Biochemist: The target is a SnoaL-like domain-containing protein from Streptosporangiales: MDHQELADRSEITGLLARYTHAIDSGQWDLLDEVFSEDAVIDYSSSGGITGTRDEVKAWLAEVLVHWPARLHLIGAARIDFQDGEARVSAPFTDTLAPTREMVAAGTEGFLHGGGYYHHRLRRTPDGWRSVELVEEQTWRTVS

The starting minibinder is: MSLEEAKRIVKKVVEKMKKKGFLPKAIEFLEYILIFMLAEGRIPSDPDELFEIIDEFYKKHFER

Backbone model:
């Protein structure tokens, strides 16, 4: 592995972390540092929408208000470089809860899920950006 | 309202969503949203009113 590929893998790993930080903290504009403006994001496997970056930002802001206590964990990703792009398959698990106060009080009602995030990434003047995300939710439960 | 009571009411709304032809995975996700909103007491508990609310939401996000 040459130094450029190592740097690219490091940057892409940081991009995956930035995604979860944006979602979990509700800082939707940070998704502009994850996705290109023309990106397509497909949440249909979990019952969400498929849309452009800005459509999905609006969707997330509208629906995730009901689960202010959020945590997404991304595991070690497979990253394959081809034709100047990168393809990512990253396992994830997530927990959503109704309110942080209810979570702290031990209240039930957690929404748990997991699966894989599949990205197609392109290098831009501002660094790597995702141009396509497909969520593959493989399980979900309520506890 | 208890979570169990909210689940009972939402089951009726799910039947309406299925009859209307909503996408199955969307119904599954919307069911969770409705359950938590009812348990919090922030929306009406009448299944017909709930269906009108969720139908408008569905049209906004899934049909456009």
């Amino acid at each position: 592995m040459d130094h450029q590929e190592l740097a690219d893998r490091s940057e892409i790993t940081g991009l995956l972390a930035r995604y979860t930080h944006a979602i979990d903290s509700g800082q939707w504009d940070l998704l502009d540092e994850v996705f290109s403006e023309d990106a397509v994001i497909d949440y249909s496997s979990s019952g969400g929408i498929t849309g452009t970056r800005d459509e999905v930002k609006a969707w997330l802001a509208e629906v995730l208000v009901h689960w202010p206590a959020r945590l997404h964990l991304i595991g070690a990703a497979r990253i394959d470089f081809q034709d100047g792009e990168a393809r990512v398959s990253a396992p994830f698990t997530d927990t959503l809860a109704p309110t942080r106060e209810m979570v702290a009080a031990g209240t039930e009602g957690f929404l748990h899920g997991g699966g894989y995030y599949h990205h197609r990434l392109r290098r831009t003047p501002d660094g790597w950006r995702s141009v396509e995300l497909v969520e593959e939710q493989t399980w979900r439960t309520v506890s | 309202m208890s979570l169990e009571e909210a689940k009972r009411i939402v089951k009726k709304v799910v039947e309406k969503m299925k009859k209307k032809g909503f996408l199955p995975k969307a119904i599954e996700f919307l069911e969770y949203i409705l359950i938590f909103m009812l348990a919090e007491g922030r929306i009406p508990s009448d299944p017909d009113e709930l269906f009108e609310i969720i139908d408008e939401f569905y049209k906004k996000h899934f049909e456009r």

Structural biologist: All the structures and binding effects we discuss are computed predictions, not laboratory measurements.

Biochemist: What does p.Ile33Thr do in the binder's second helix?

Structural biologist: It is expected to enhance affinity, and becomes the baseline. Isoleucine rests against target Val63 and Trp67. Threonine gives up Val63 but adds a hydrogen bond to Trp67, which may explain the gain, although neighbouring contacts also rearrange.

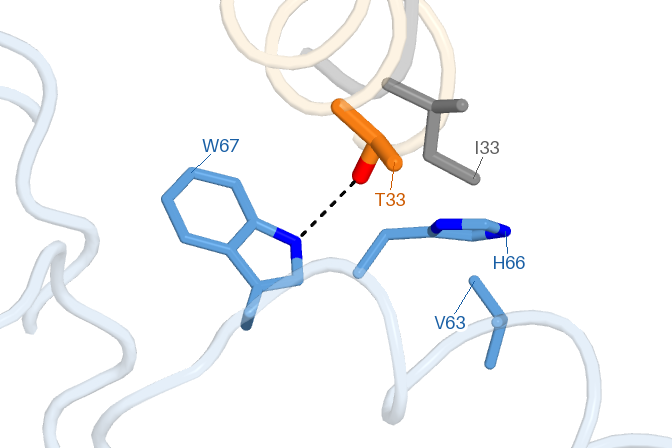
The p.Ile33Thr swap, old side chain gray and new orange, with target Val63, His66 and Trp67 in blue. Throughout, dashed lines are the polar contacts of just the one model drawn; a bond that most other predictions lack is treated as absent in the text.

Biochemist: And p.Phe29Glu, in the same helix?

Structural biologist: That variant is predicted to bind far more weakly. Phenylalanine contacts target Val63 and Leu111, whereas glutamate leaves the binder without a reliable placement. Burying a charge there is probably costly.

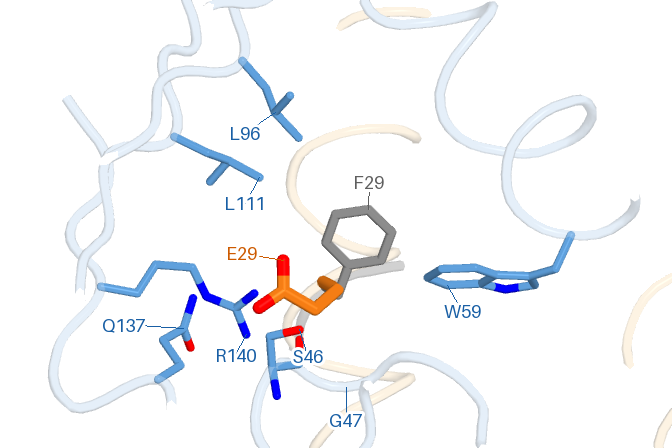
The p.Phe29Glu variant overlaid on the earlier pose, with target residues including Trp59, Leu111 and Arg140.

Biochemist: What about the opposite charge, p.Phe29Arg?

Structural biologist: It too is expected to reduce affinity sharply, again with no convincing pose. This patch apparently wants a hydrophobic group rather than either charge, so Phe29 stays.

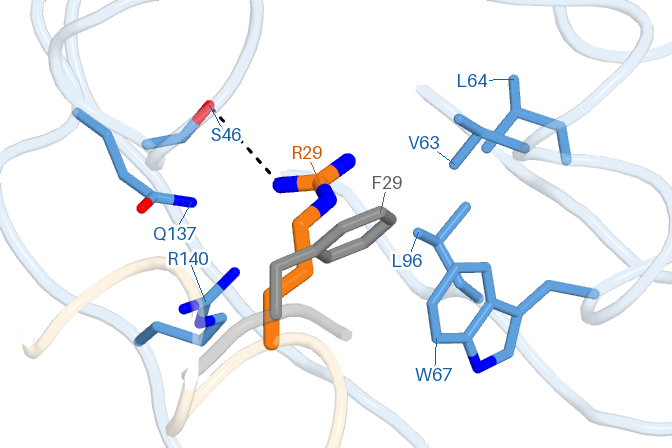
The p.Phe29Arg swap amid target residues including Val63, Trp67 and Arg140.

Biochemist: How does p.Arg64Lys fare at the binder's tail?

Structural biologist: Predicted affinity hardly moves, and arginine stays. Lysine loses the salt bridge to target Glu55, suggesting that this pairing contributes little.

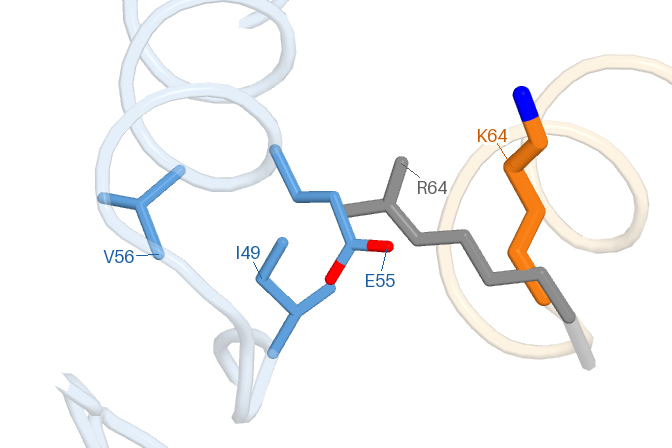
The p.Arg64Lys swap with target Ile49, Glu55 and Val56.

Biochemist: And p.Phe62Tyr, in the third helix?

Structural biologist: This design is predicted to bind far more tightly and becomes the baseline. The ring still lies against target Gly48 and Ile49, while new hydrogen bonds reach Trp59 and the Gly47 backbone. The added hydroxyl seems to anchor it without sacrificing packing.

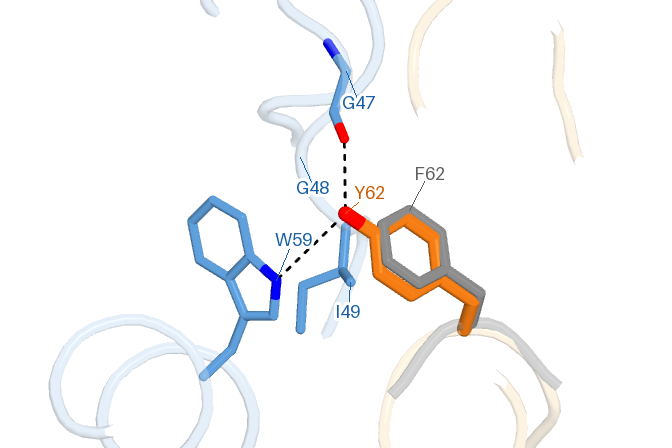
The p.Phe62Tyr swap with target Gly47, Gly48, Ile49 and Trp59.

Biochemist: What comes of p.Lys25Asn in the second helix?

Structural biologist: It is about level by the score and isn't kept. Lysine only grazes the target around Ser44 to Gly47 and Arg140. Asparagine hydrogen-bonds to the Ser44 and Ser45 backbones, perhaps merely replacing bonds to water.

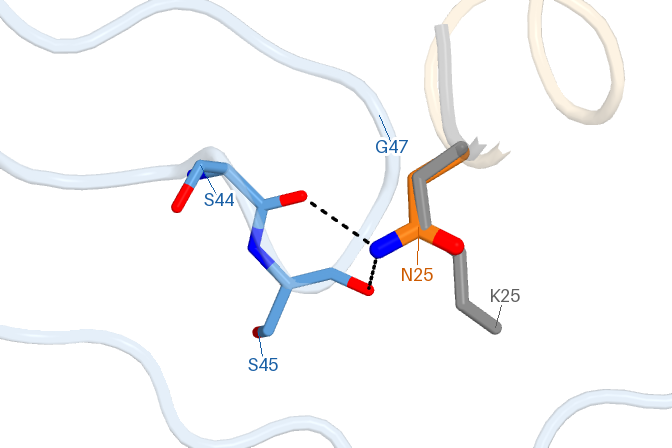
The p.Lys25Asn swap with target Ser44, Ser45 and Gly47.

Biochemist: Further along that helix, what about p.Met37Ala?

Structural biologist: This step is superior by the score and carries forward. Both side chains touch target His66, but binder Thr33 now regains packing against target Trp67. A smaller residue may let the helix settle better.

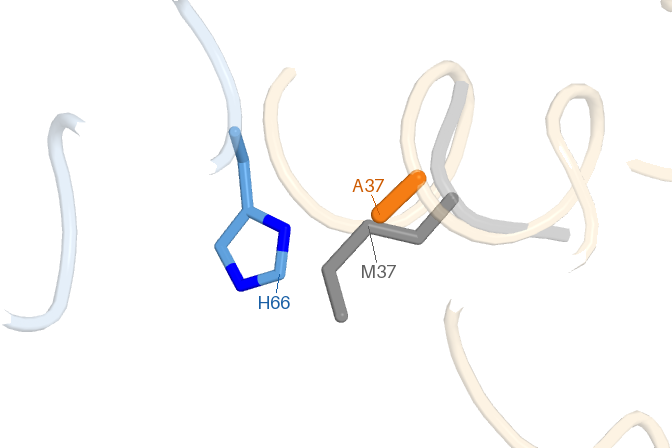
The p.Met37Ala swap beside target His66.

Biochemist: And p.Glu28Asp, also in the second helix?

Structural biologist: Expected affinity is essentially unchanged, so glutamate remains. The shorter aspartate loses the salt bridge to target Arg140, which therefore looks dispensable.

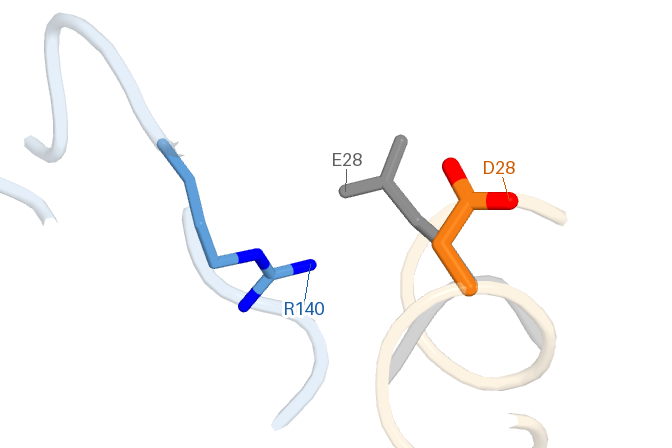
The p.Glu28Asp swap beside target Arg140.

Biochemist: What happens with p.Ala37Tyr?

Structural biologist: It is predicted to bind much more weakly, so alanine stays. Tyrosine keeps contact with target His66 and even hydrogen-bonds to its backbone, but binder Tyr32 and Thr33 lose packing against target Trp67 and His66, respectively. Since alanine also beats methionine, bulk is the likely problem.

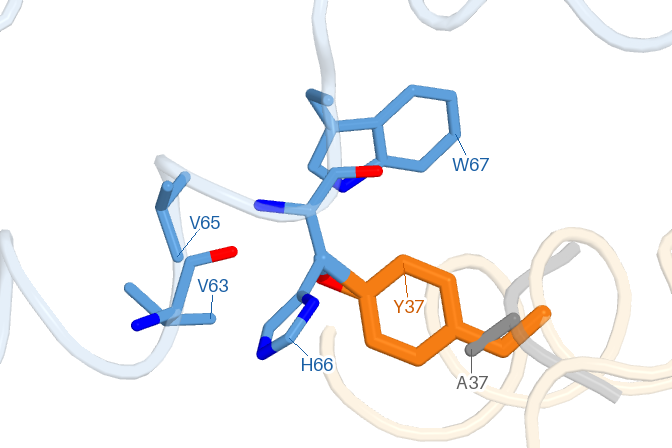
The p.Ala37Tyr swap with target Val63, Val65, His66 and Trp67.

Biochemist: How about p.Ile43Phe, in the loop before the third helix?

Structural biologist: It is expected to enhance affinity and joins the baseline. Isoleucine makes no consistent target contact, while phenylalanine reaches His66, plausibly giving that ring a broader surface to lean on. Binder Phe57 also picks up target Val63.

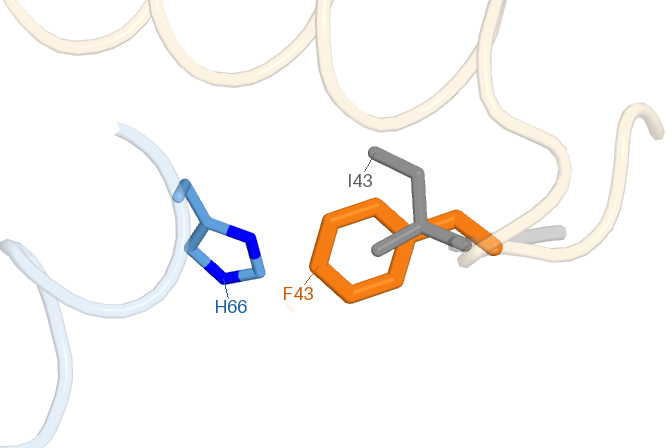
The p.Ile43Phe swap beside target His66.

Biochemist: What does p.Lys25Asn do on this baseline?

Structural biologist: Again, predicted binding is similar, and lysine stays. Its packing against target Ser45 gives way to the same backbone hydrogen bonds as before, with no evident benefit.

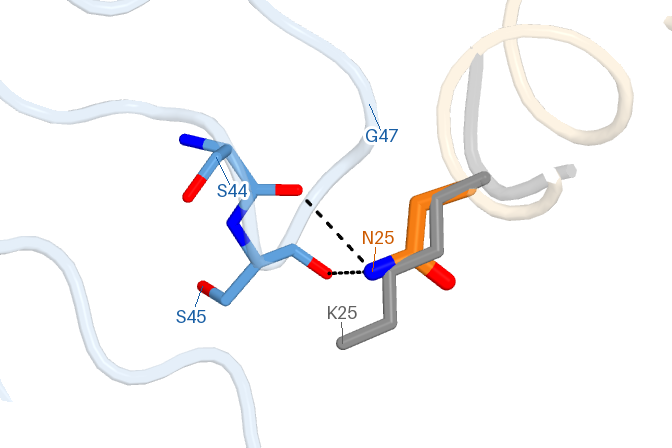
The p.Lys25Asn swap near target Ser44, Ser45 and Gly47.

Biochemist: And p.Tyr62Thr, back in the third helix?

Structural biologist: That step is far inferior by the score, so tyrosine remains. Threonine loses the packing against target Gly48 and Ile49 and the bonds to Gly47 and Trp59, and the binder shifts. A hydroxyl apparently needs the ring's reach to be useful here.

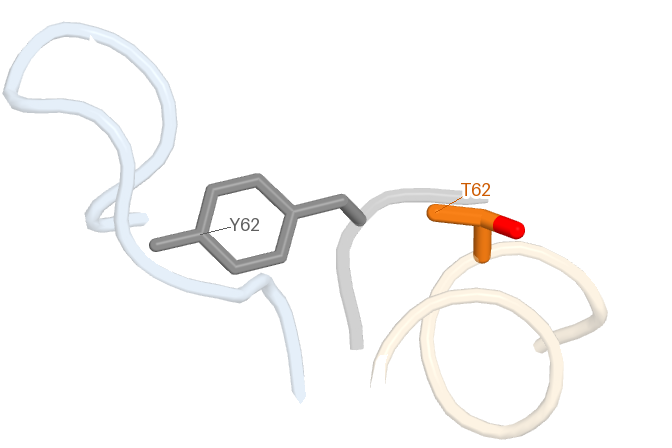
The p.Tyr62Thr swap, with the old binder overlaid on the new pose and no target residue close enough to draw.

Biochemist: In the first helix, what does p.Leu3Tyr give?

Structural biologist: Comparable predicted affinity, so leucine stays. Leucine touches target Glu108, and tyrosine adds Gly109 and Ser143, including a hydrogen bond to the latter's backbone. The contacts don't explain why nothing is gained.

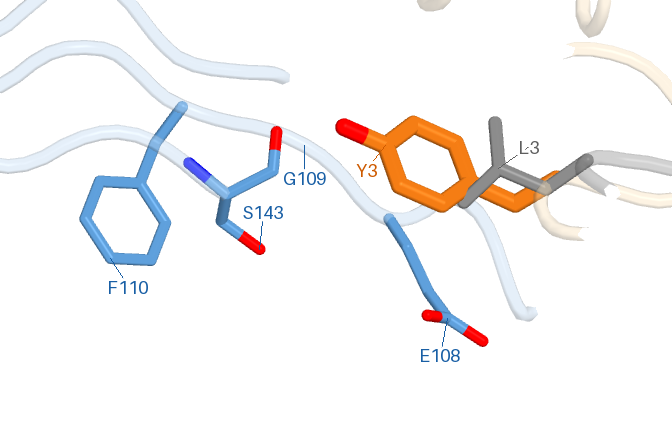
The p.Leu3Tyr swap with target Glu108, Gly109, Phe110 and Ser143.

Biochemist: What about p.His61Tyr in the third helix?

Structural biologist: The two are roughly tied by the score, and histidine is retained. Both lie against target Ala58 and Trp59 and hydrogen-bond to Glu62, so either polar ring seems adequate.

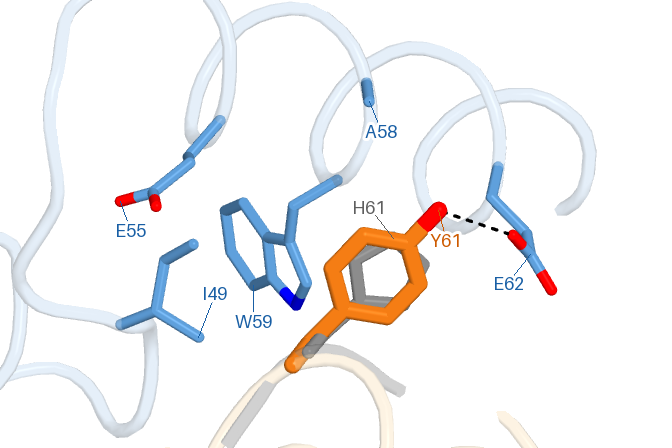
The p.His61Tyr swap with target residues including Ala58, Trp59 and Glu62.

Biochemist: And the loop swap p.Arg42Lys?

Structural biologist: It is expected to leave affinity much the same and isn't adopted. Arginine hydrogen-bonds to target His66 and the Val65 backbone, while lysine only brushes them, so those bonds appear to matter little.

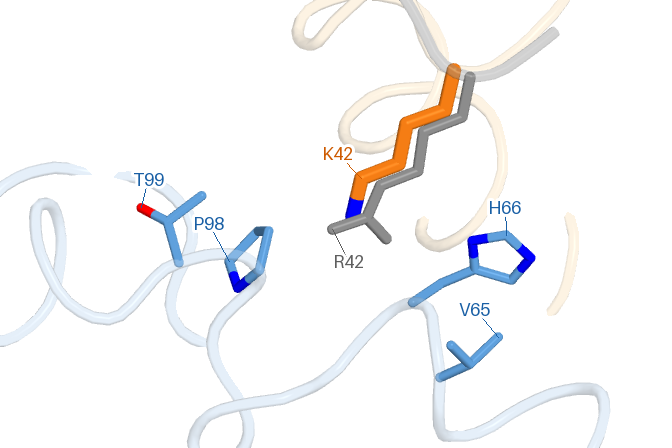
The p.Arg42Lys swap with target Val65, His66, Pro98 and Thr99.

Biochemist: How does p.Leu3Arg compare in the first helix?

Structural biologist: It is predicted to bind about as tightly, so leucine remains. Arginine keeps the contact with target Glu108 and adds a hydrogen bond to its backbone. With three such different residues performing alike, this position looks permissive.

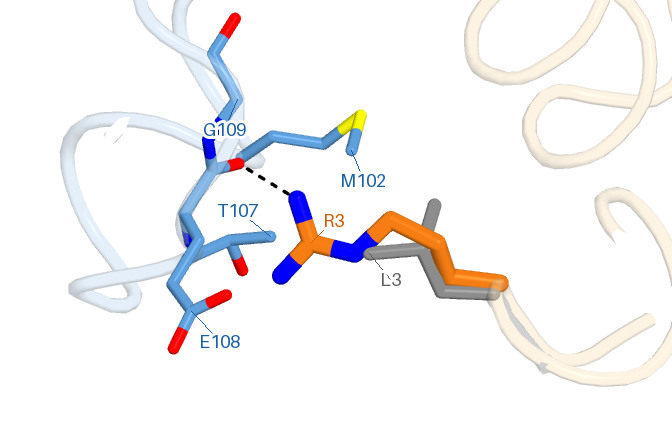
The p.Leu3Arg swap with target Met102, Thr107, Glu108 and Gly109.

Biochemist: Which design is best overall?

Structural biologist: The one carrying p.Ile33Thr/p.Met37Ala/p.Ile43Phe/p.Phe62Tyr, which has a confidently modelled interface and is predicted to bind far more tightly than the start: MSLEEAKRIVKKVVEKMKKKGFLPKAIEFLEYTLIFALAEGRFPSDPDELFEIIDEFYKKHYER

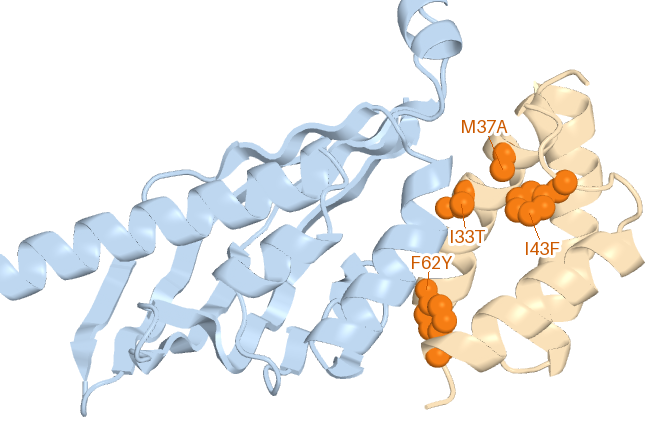
The final complex, target pale blue and binder pale orange, with side chains that differ from the start as orange spheres.

Biochemist: So what does this target want from a binder?

Structural biologist: The predictions favor aromatic packing supported by well-placed hydrogen bonds. On the binder, position 29 wants a hydrophobic residue such as phenylalanine against target Trp59, Val63 and Leu111. Position 62 does best with tyrosine, its ring against target Gly48 and Ile49 and its hydroxyl able to reach Gly47 and Trp59. Around target His66 and Trp67, the preference is for a small hydrogen-bonding threonine at 33, a compact alanine at 37 and an aromatic ring at 43. Binder Tyr32, Phe36 and Phe57 also line the interface, though no swap tests them.

Avoid charge at 29, bulk at 37 and a short side chain at 62. The swaps at 3, 25, 28, 42, 61 and 64 make little predicted difference, so an extra hydrogen bond or salt bridge is not in itself a reason to expect tighter binding.